Engineer: One phenylalanine, on a loop near the end of the target chain, sits among side chains from all over the binder's face. The target is a YARHG domain-containing protein from Stappiaceae, possibly just one domain of it, and the binder is a 65-residue minibinder.

Target sequence: MAVAGAALALSAVQPAMAQSGRPDTRSMTCAQVQALISQRGGVVLSTGQHTFDRYVANRNFCQHGEILKRDYVPTRDNNRCYVQRCANNQPFYFD

Starting binder: DLEGAEFTRDEMKIIPKIIGYVEELQAQGKSDREIIRRLRRNARKQPVYAHLFAFVLKLKFGVDQ

Predicted starting complex, target first:
């Protein structure tokens, strides 16, 4: 009776979210990534060691003046997982 | 690369363009002071990209925007 209760909490509380606060697409399947985006509407995800962006379910999660842009991210089971994000529409130039 | 720096993938495409601009100006014989001045001007003119110019200023010249 004394040994039974301890195991439960530790596995539920891990992992990358507790440490970084940002899920990493490379540790998820494409289906999981897409489901998370759909569930949250907008979510910041890591996509590499030094890269991240905010991904959105649809244009309603973009700011006024942003455009909805198709994108692809690496995932555990698909290295070109389809996602969507908001982008500014200002061209880059050198003055 | 500075340790801990993170960029979006669109930003990762722009950083090499800024570095190439610096290298082009160096090839033209421009001084560091002139190159820094031009990078700062571009940052002022393009606020949405200012942090990318600032990153290259720090990386290549050790100065802040």
């Amino acid at each position: 009776m004394a040994v039974a209760g301890a195991a439960l909490a530790l596995s539920a509380v891990q992992p990358a979210m507790a440490q970084s606060g940002r899920p990493d697409t490379r540790s998820m399947t494409c289906a999981q990534v897409q489901a998370l985006i759909s569930q949250r509407g907008g979510v910041v995800l890591s996509t590499g060691q030094h890269t991240f962006d905010r991904y959105v379910a649809n244009r309603n999660f973009c700011q006024h003046g942003e455009i909805l842009k198709r994108d692809y991210v690496p995932t555990r089971d698909n290295n070109r997982c389809y996602v969507q994000r908001c982008a500014n529409n200002q061209p880059f130039y050198f003055d | 690369d500075l340790e801990g720096a993170e960029f979006t993938r669109d930003e990762m495409k722009i950083i090499p363009k800024i570095i190439g601009y610096v290298e082009e100006l160096q090839a033209q014989g421009k001084s560091d002071r002139e190159i820094i001045r031009r990078l700062r001007r571009n940052a002022r003119k393009q606020p949405v990209y200012a942090h990318l110019f600032a990153f290259v200023l720090k990386l290549k010249f050790g100065v802040d925007q």

Analyst: That is the target's Phe92, met by the binder's Ile14, Lys17, Ile18, Tyr49 and Phe53. Every structure here, and every gain, loss or tie, is a computational estimate rather than a measurement.

Engineer: Each mutant is built on, and compared with, the best design so far, the incumbent. In the model, does changing the binder's tyrosine 49 to phenylalanine tighten or loosen the complex?

Analyst: Neither; the modelled complex is about as tight. Tyr49, in helix 3, lies against the target's Pro91 and Phe92 and hydrogen-bonds to its Gln90 backbone. Phenylalanine keeps the ring contacts but loses that bond, and the binder's Val48 leaves Gln90. The hydroxyl seems dispensable, though the incumbent stays.

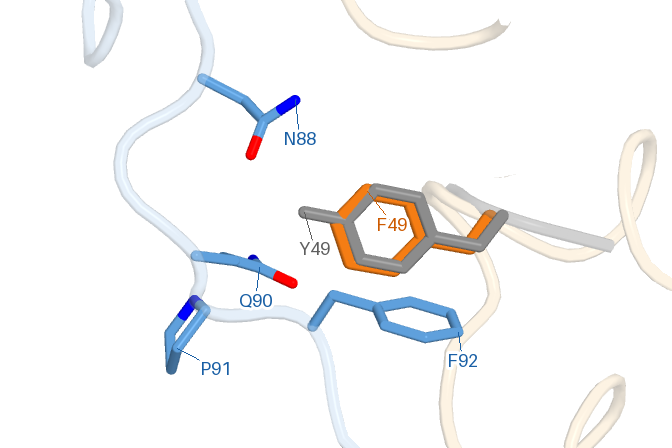
Tyrosine 49 to phenylalanine near the target's Gln90, Pro91 and Phe92, with the old side chain gray, the new one orange and target residues blue. Each close-up shows one of several predicted models, with close polar atoms joined by dashes; only those that persist from model to model count as bonds in the text.

Engineer: Would alanine 5 to tryptophan leave it binding any differently?

Analyst: Yes, more strongly, the prediction says. Ala5, in the binder's opening loop, only grazes the target's His50. Tryptophan rests against that histidine and gains a backbone hydrogen bond to it, plausibly because the broad indole steadies the loop there. This mutant becomes the incumbent.

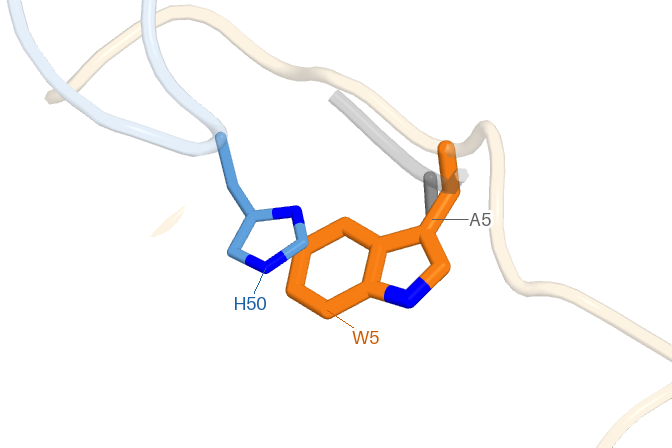
Alanine 5 to tryptophan beside the target's His50.

Engineer: With Trp5 in place, is tyrosine 49 to phenylalanine worth pursuing?

Analyst: Not for binding, which is predicted to be unchanged. Again the bond to the target's Gln90 goes while the ring stays on Pro91 and Phe92. The binder's Lys17 settles against Phe92, to no evident benefit. Tyr49 stays.

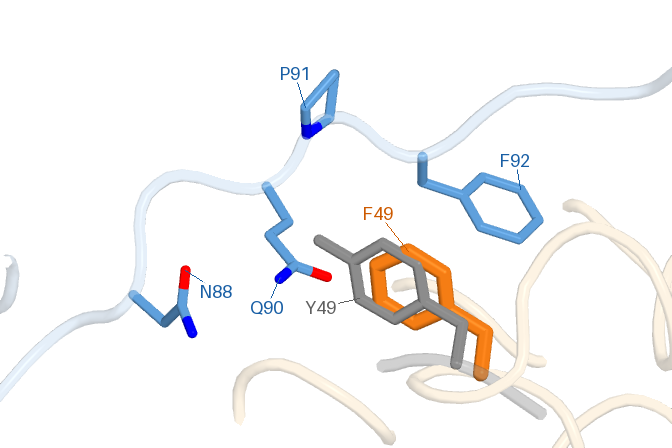
Tyrosine 49 to phenylalanine beside the target's Asn88, Gln90, Pro91 and Phe92.

Engineer: Would tryptophan 5 to tyrosine hurt how the binder sticks?

Analyst: Yes, it's predicted to hurt. Tyrosine only brushes the target's His50, losing both the snug contact and the backbone bond. Being aromatic is apparently not enough.

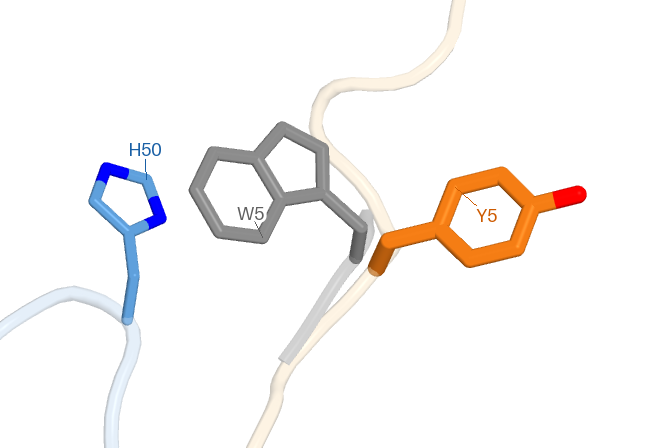
Tryptophan 5 to tyrosine near the target's His50.

Engineer: Does arginine 41 to lysine tighten or loosen the modelled complex?

Analyst: Neither. Arg41, in helix 2, forms a salt bridge with the target's last residue, Asp95, and hydrogen-bonds to its backbone. Lysine keeps only the salt bridge, while the binder's Lys17 picks up Phe92. Positive charge seems to suffice, and the incumbent stands.

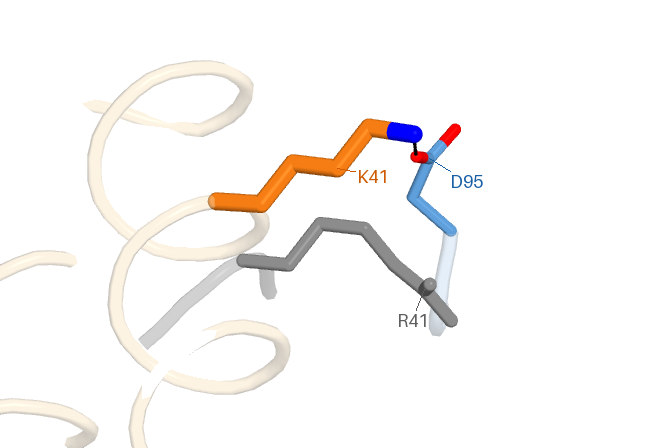
Arginine 41 to lysine at the target's Asp95.

Engineer: Would arginine 9 to tyrosine make it bind any differently?

Analyst: Yes, far more weakly in the prediction. From helix 1, Arg9 lies along the target's Thr51, pairs with Asp71 and hydrogen-bonds to the Tyr72 backbone. Tyrosine holds no lasting contact. This spot probably needs arginine's reach, charge and hydrogen-bond donors, a combination a neutral ring can't supply.

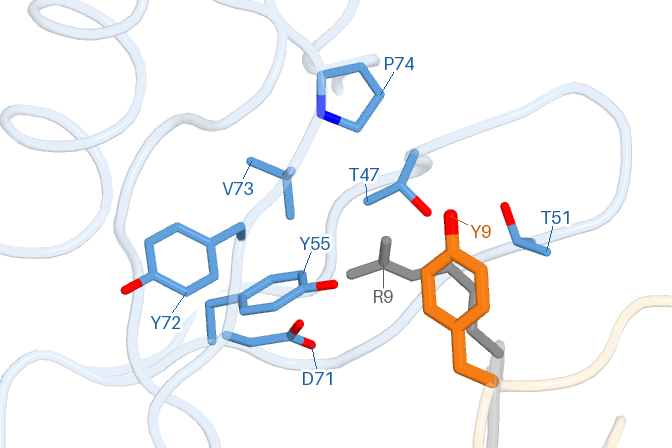
Arginine 9 to tyrosine near the target's Thr51, Asp71 and Tyr72.

Engineer: Is the tryptophan 5 to glycine mutant worth pursuing?

Analyst: No, it's expected to bind worse. With no side chain, the position hardly meets the target's His50. The backbone bond goes too, which suggests the indole helps hold the main chain in place.

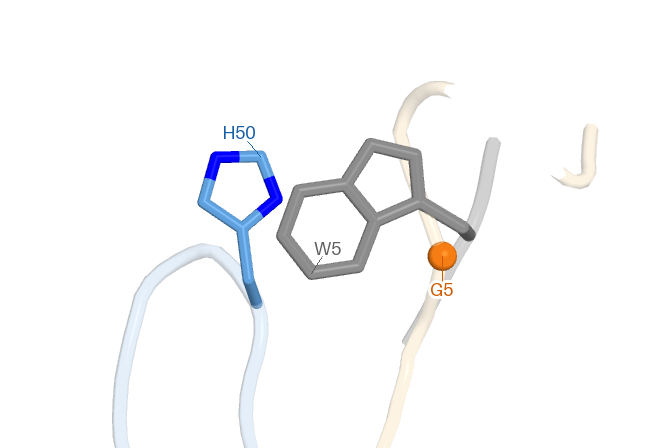
Tryptophan 5 to glycine near the target's His50.

Engineer: Would tyrosine 49 to aspartate hurt?

Analyst: Yes, it's predicted to hurt badly. The model can't place this mutant reliably, so its contacts are unknown. Since phenylalanine is tolerated, the likely trouble is replacing the ring with a short, charged group beside the target's nonpolar Pro91 and Phe92.

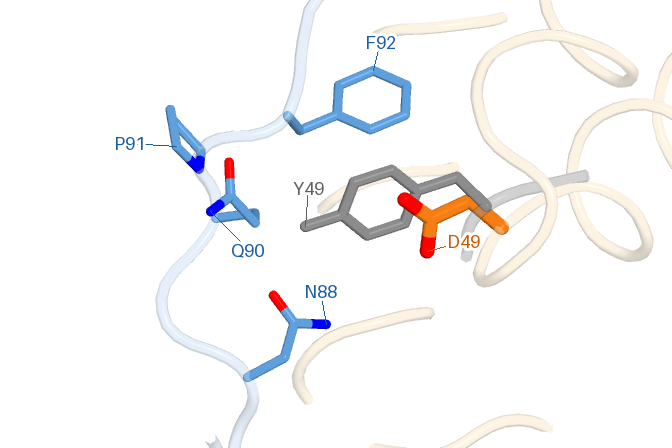
Tyrosine 49 to aspartate, shown with the target's Gln90, Pro91 and Phe92.

Engineer: Does lysine 17 to arginine tighten or loosen things?

Analyst: Neither, as modelled. In the incumbent, Lys17 of helix 1 only skims the target's Phe92 and Phe94. Arginine leans on Phe92, but exchanging one long cation for another seems to add little, so lysine remains.

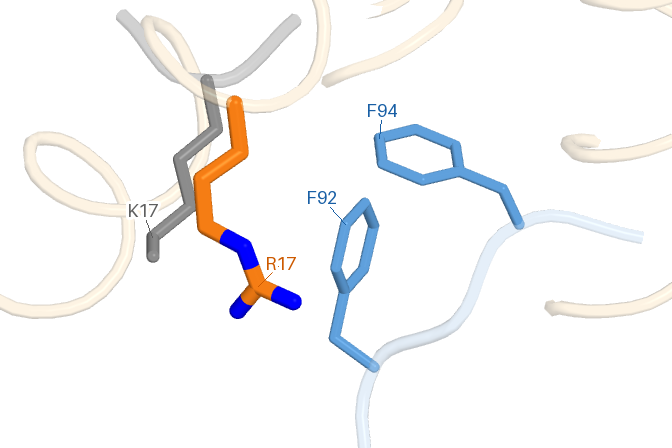
Lysine 17 to arginine beside the target's Phe92 and Phe94.

Engineer: Would lysine 45 to serine change the binding?

Analyst: No, essentially no difference is predicted. Lys45, in helix 2, rests against the target's Asp95 without a salt bridge. Serine hydrogen-bonds to Asp95 and makes a backbone bond to Tyr93, and the binder's Lys17 gains Phe92. The new bonds may merely offset the lost packing, and the incumbent holds.

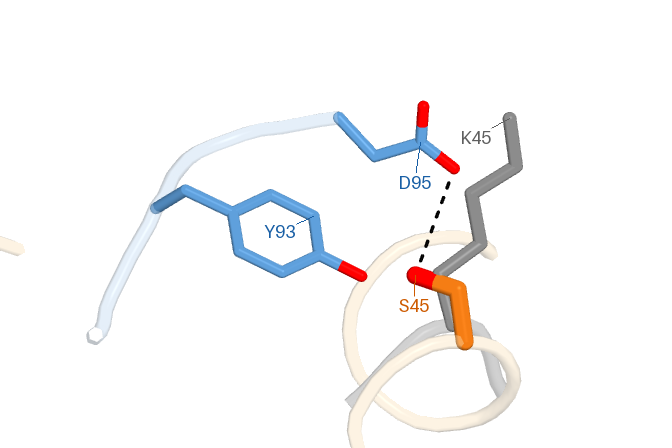
Lysine 45 to serine near the target's Tyr93 and Asp95.

Engineer: Is tryptophan 5 to threonine worth pursuing?

Analyst: No, it's computed to bind much worse. Threonine gives up the packing and backbone bond at the target's His50. The binder's Arg9 also slips off Thr51, though Lys17 gains Phe92. Perhaps the branched side chain disturbs the loop leading into helix 1.

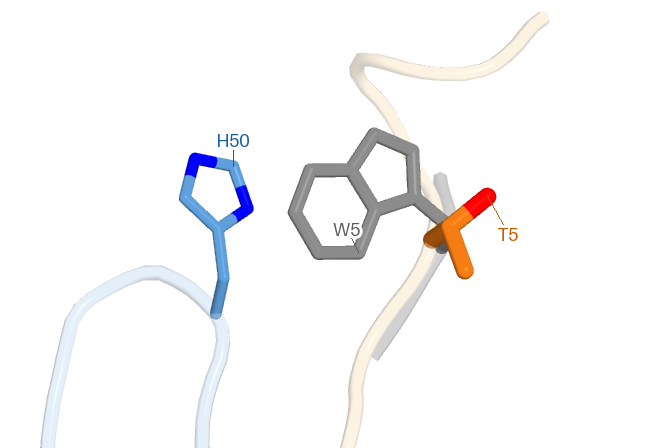
Tryptophan 5 to threonine near the target's His50.

Engineer: Would phenylalanine 53 to asparagine hurt?

Analyst: Yes, the predicted loss is large. The binder's Phe53, in helix 3, nestles against the target's Phe92 and Phe94, whereas small, polar asparagine keeps hold of neither. The binder's Asn42 switches from Asp95 to the Tyr93 backbone, and Arg41 loses its bond to the Asp95 backbone. The aromatic cluster probably positions the target's whole tail.

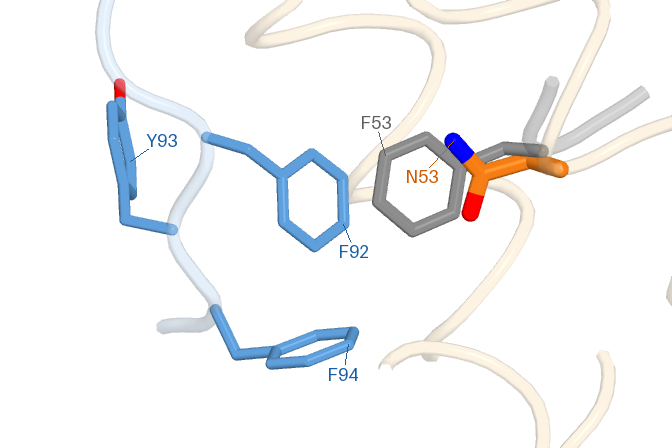
Phenylalanine 53 to asparagine near the target's Phe92, Tyr93 and Phe94.

Engineer: In the model, does glutamate 6 to leucine tighten or loosen the complex?

Analyst: It loosens it. Leucine keeps this loop position's contacts with the target's His50 and Phe52, but can't replace glutamate's salt bridge to Arg22. That points to the negative charge as the useful part.

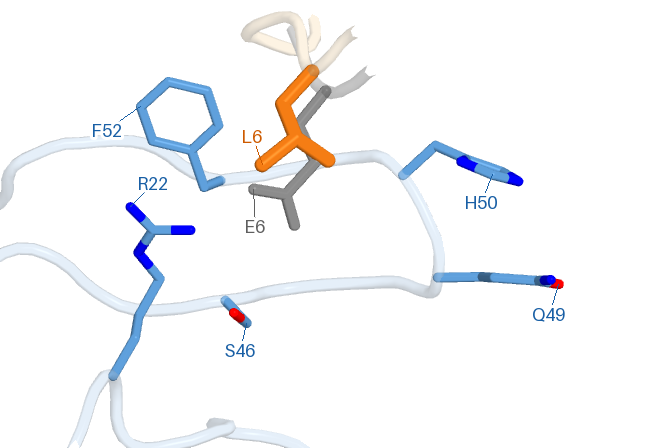
Glutamate 6 to leucine near the target's Arg22, His50 and Phe52.

Engineer: Would arginine 41 to glutamate leave it binding differently?

Analyst: Yes, more weakly by prediction. Glutamate loses the hold on the target's Asp95, and the binder's Asn42 stops resting on Phe94 and Asp95. Given that lysine is tolerated, lost attraction and repulsion between acids are the likely causes.

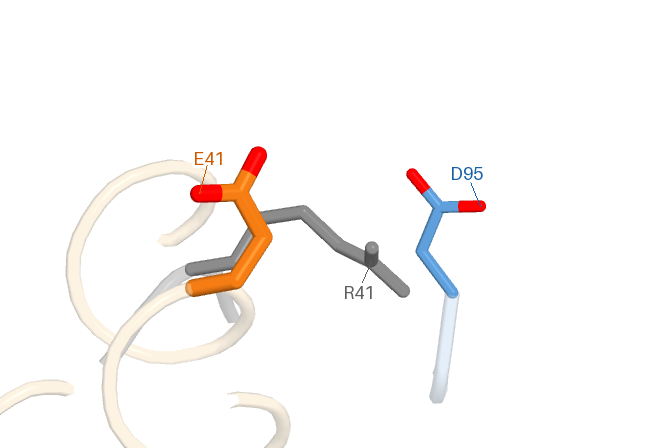
Arginine 41 to glutamate near the target's Asp95.

Engineer: Is lysine 45 to leucine worth pursuing?

Analyst: Yes, it's predicted to bind better and becomes the incumbent. Leucine sits against the target's Asp95 just as lysine does, so the contacts don't explain the gain. It may support helix 2 better, but that is conjecture.

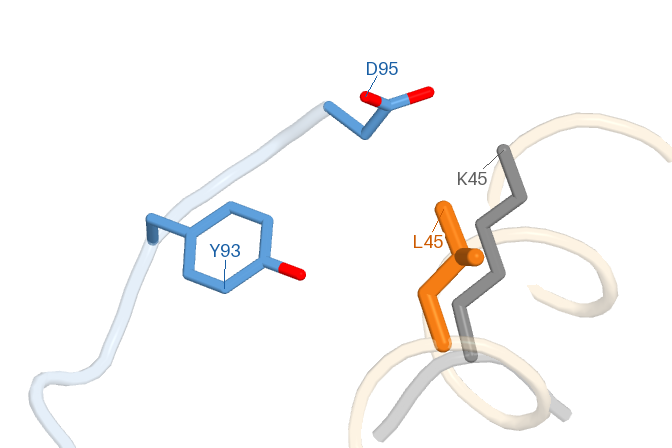
Lysine 45 to leucine near the target's Tyr93 and Asp95.

Engineer: Would glutamate 3 to asparagine hurt?

Analyst: No, the model says it should help, so it joins Trp5 and Leu45 in the incumbent. Neither residue has a stable contact with the target. However, the binder's Leu2 now lies against the target's His50, while Trp5 loses its backbone bond there. The effect looks indirect, perhaps a rearrangement of the opening loop.

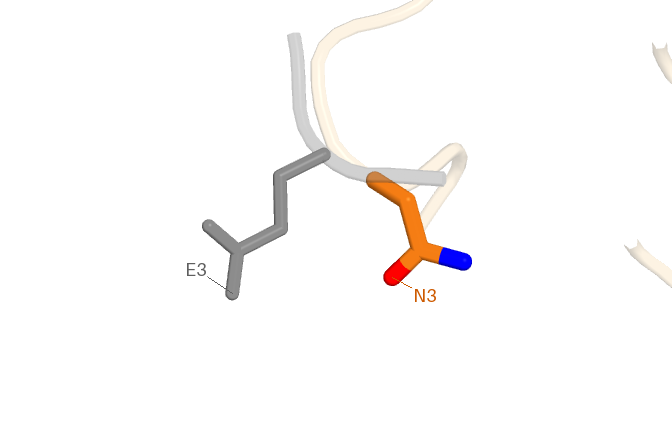
Glutamate 3 to asparagine, with no target residue near enough to draw.

Engineer: Does leucine 45 to valine tighten or loosen the complex?

Analyst: Neither; the computed result is about the same. Valine also rests on the target's Asp95, so a smaller nonpolar side chain seems adequate. Leucine stays.

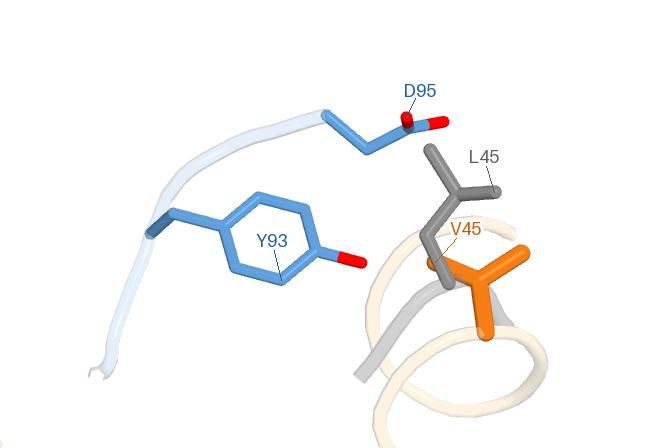
Leucine 45 to valine near the target's Tyr93 and Asp95.

Engineer: On this incumbent, would tryptophan 5 to tyrosine bind any differently?

Analyst: Yes, it's predicted to bind more weakly. Here both residues only graze the target's His50, so direct contacts don't account for the loss. Tryptophan may also shape the loop.

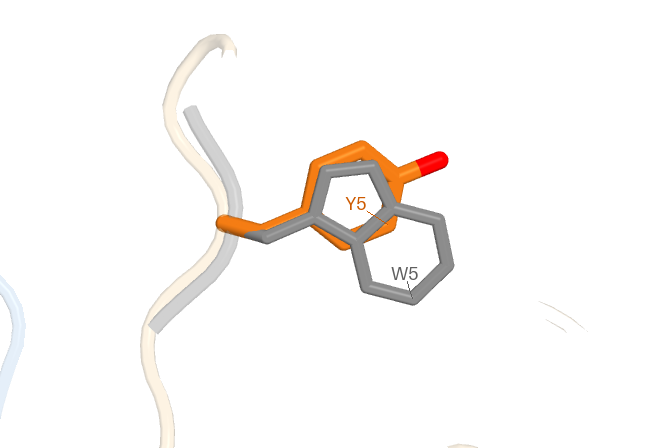
Tryptophan 5 to tyrosine, with no target residue within drawing range.

Engineer: Which design comes out best overall?

Analyst: The one combining glutamate 3 to asparagine, alanine 5 to tryptophan and lysine 45 to leucine. It is predicted to bind far better than the start, with a confidently modelled interface.

Final binder: DLNGWEFTRDEMKIIPKIIGYVEELQAQGKSDREIIRRLRRNARLQPVYAHLFAFVLKLKFGVDQ

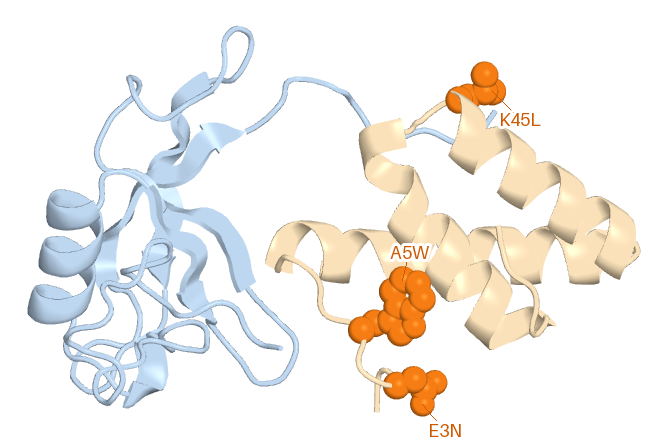
The final complex, with the target pale blue, the binder pale orange and side chains that differ from the start as orange spheres.

Engineer: So what does this target want from a binder?

Analyst: The predictions favor nonpolar cover for the target's Pro91, Phe92 and Phe94, from tyrosine or phenylalanine at binder position 49 and phenylalanine at 53. They also favor complementary charges: Arg9 for the target's Asp71, Glu6 for its Arg22, and arginine or lysine at 41 for its Asp95. The binder's Ile14, Ile18 and Tyr21 add to the nonpolar cover, and its Asp10 pairs with the target's Lys69 and Arg85, though these four are untested.

Leucine or valine suits binder position 45, while Trp5 and Asn3 are favored in the loop near the target's His50, possibly for its shape. The predictions argue against small polar or acidic replacements for the rings at 49 and 53, removing the charges at 6 and 9, an acid at 41, and anything smaller than tryptophan at 5.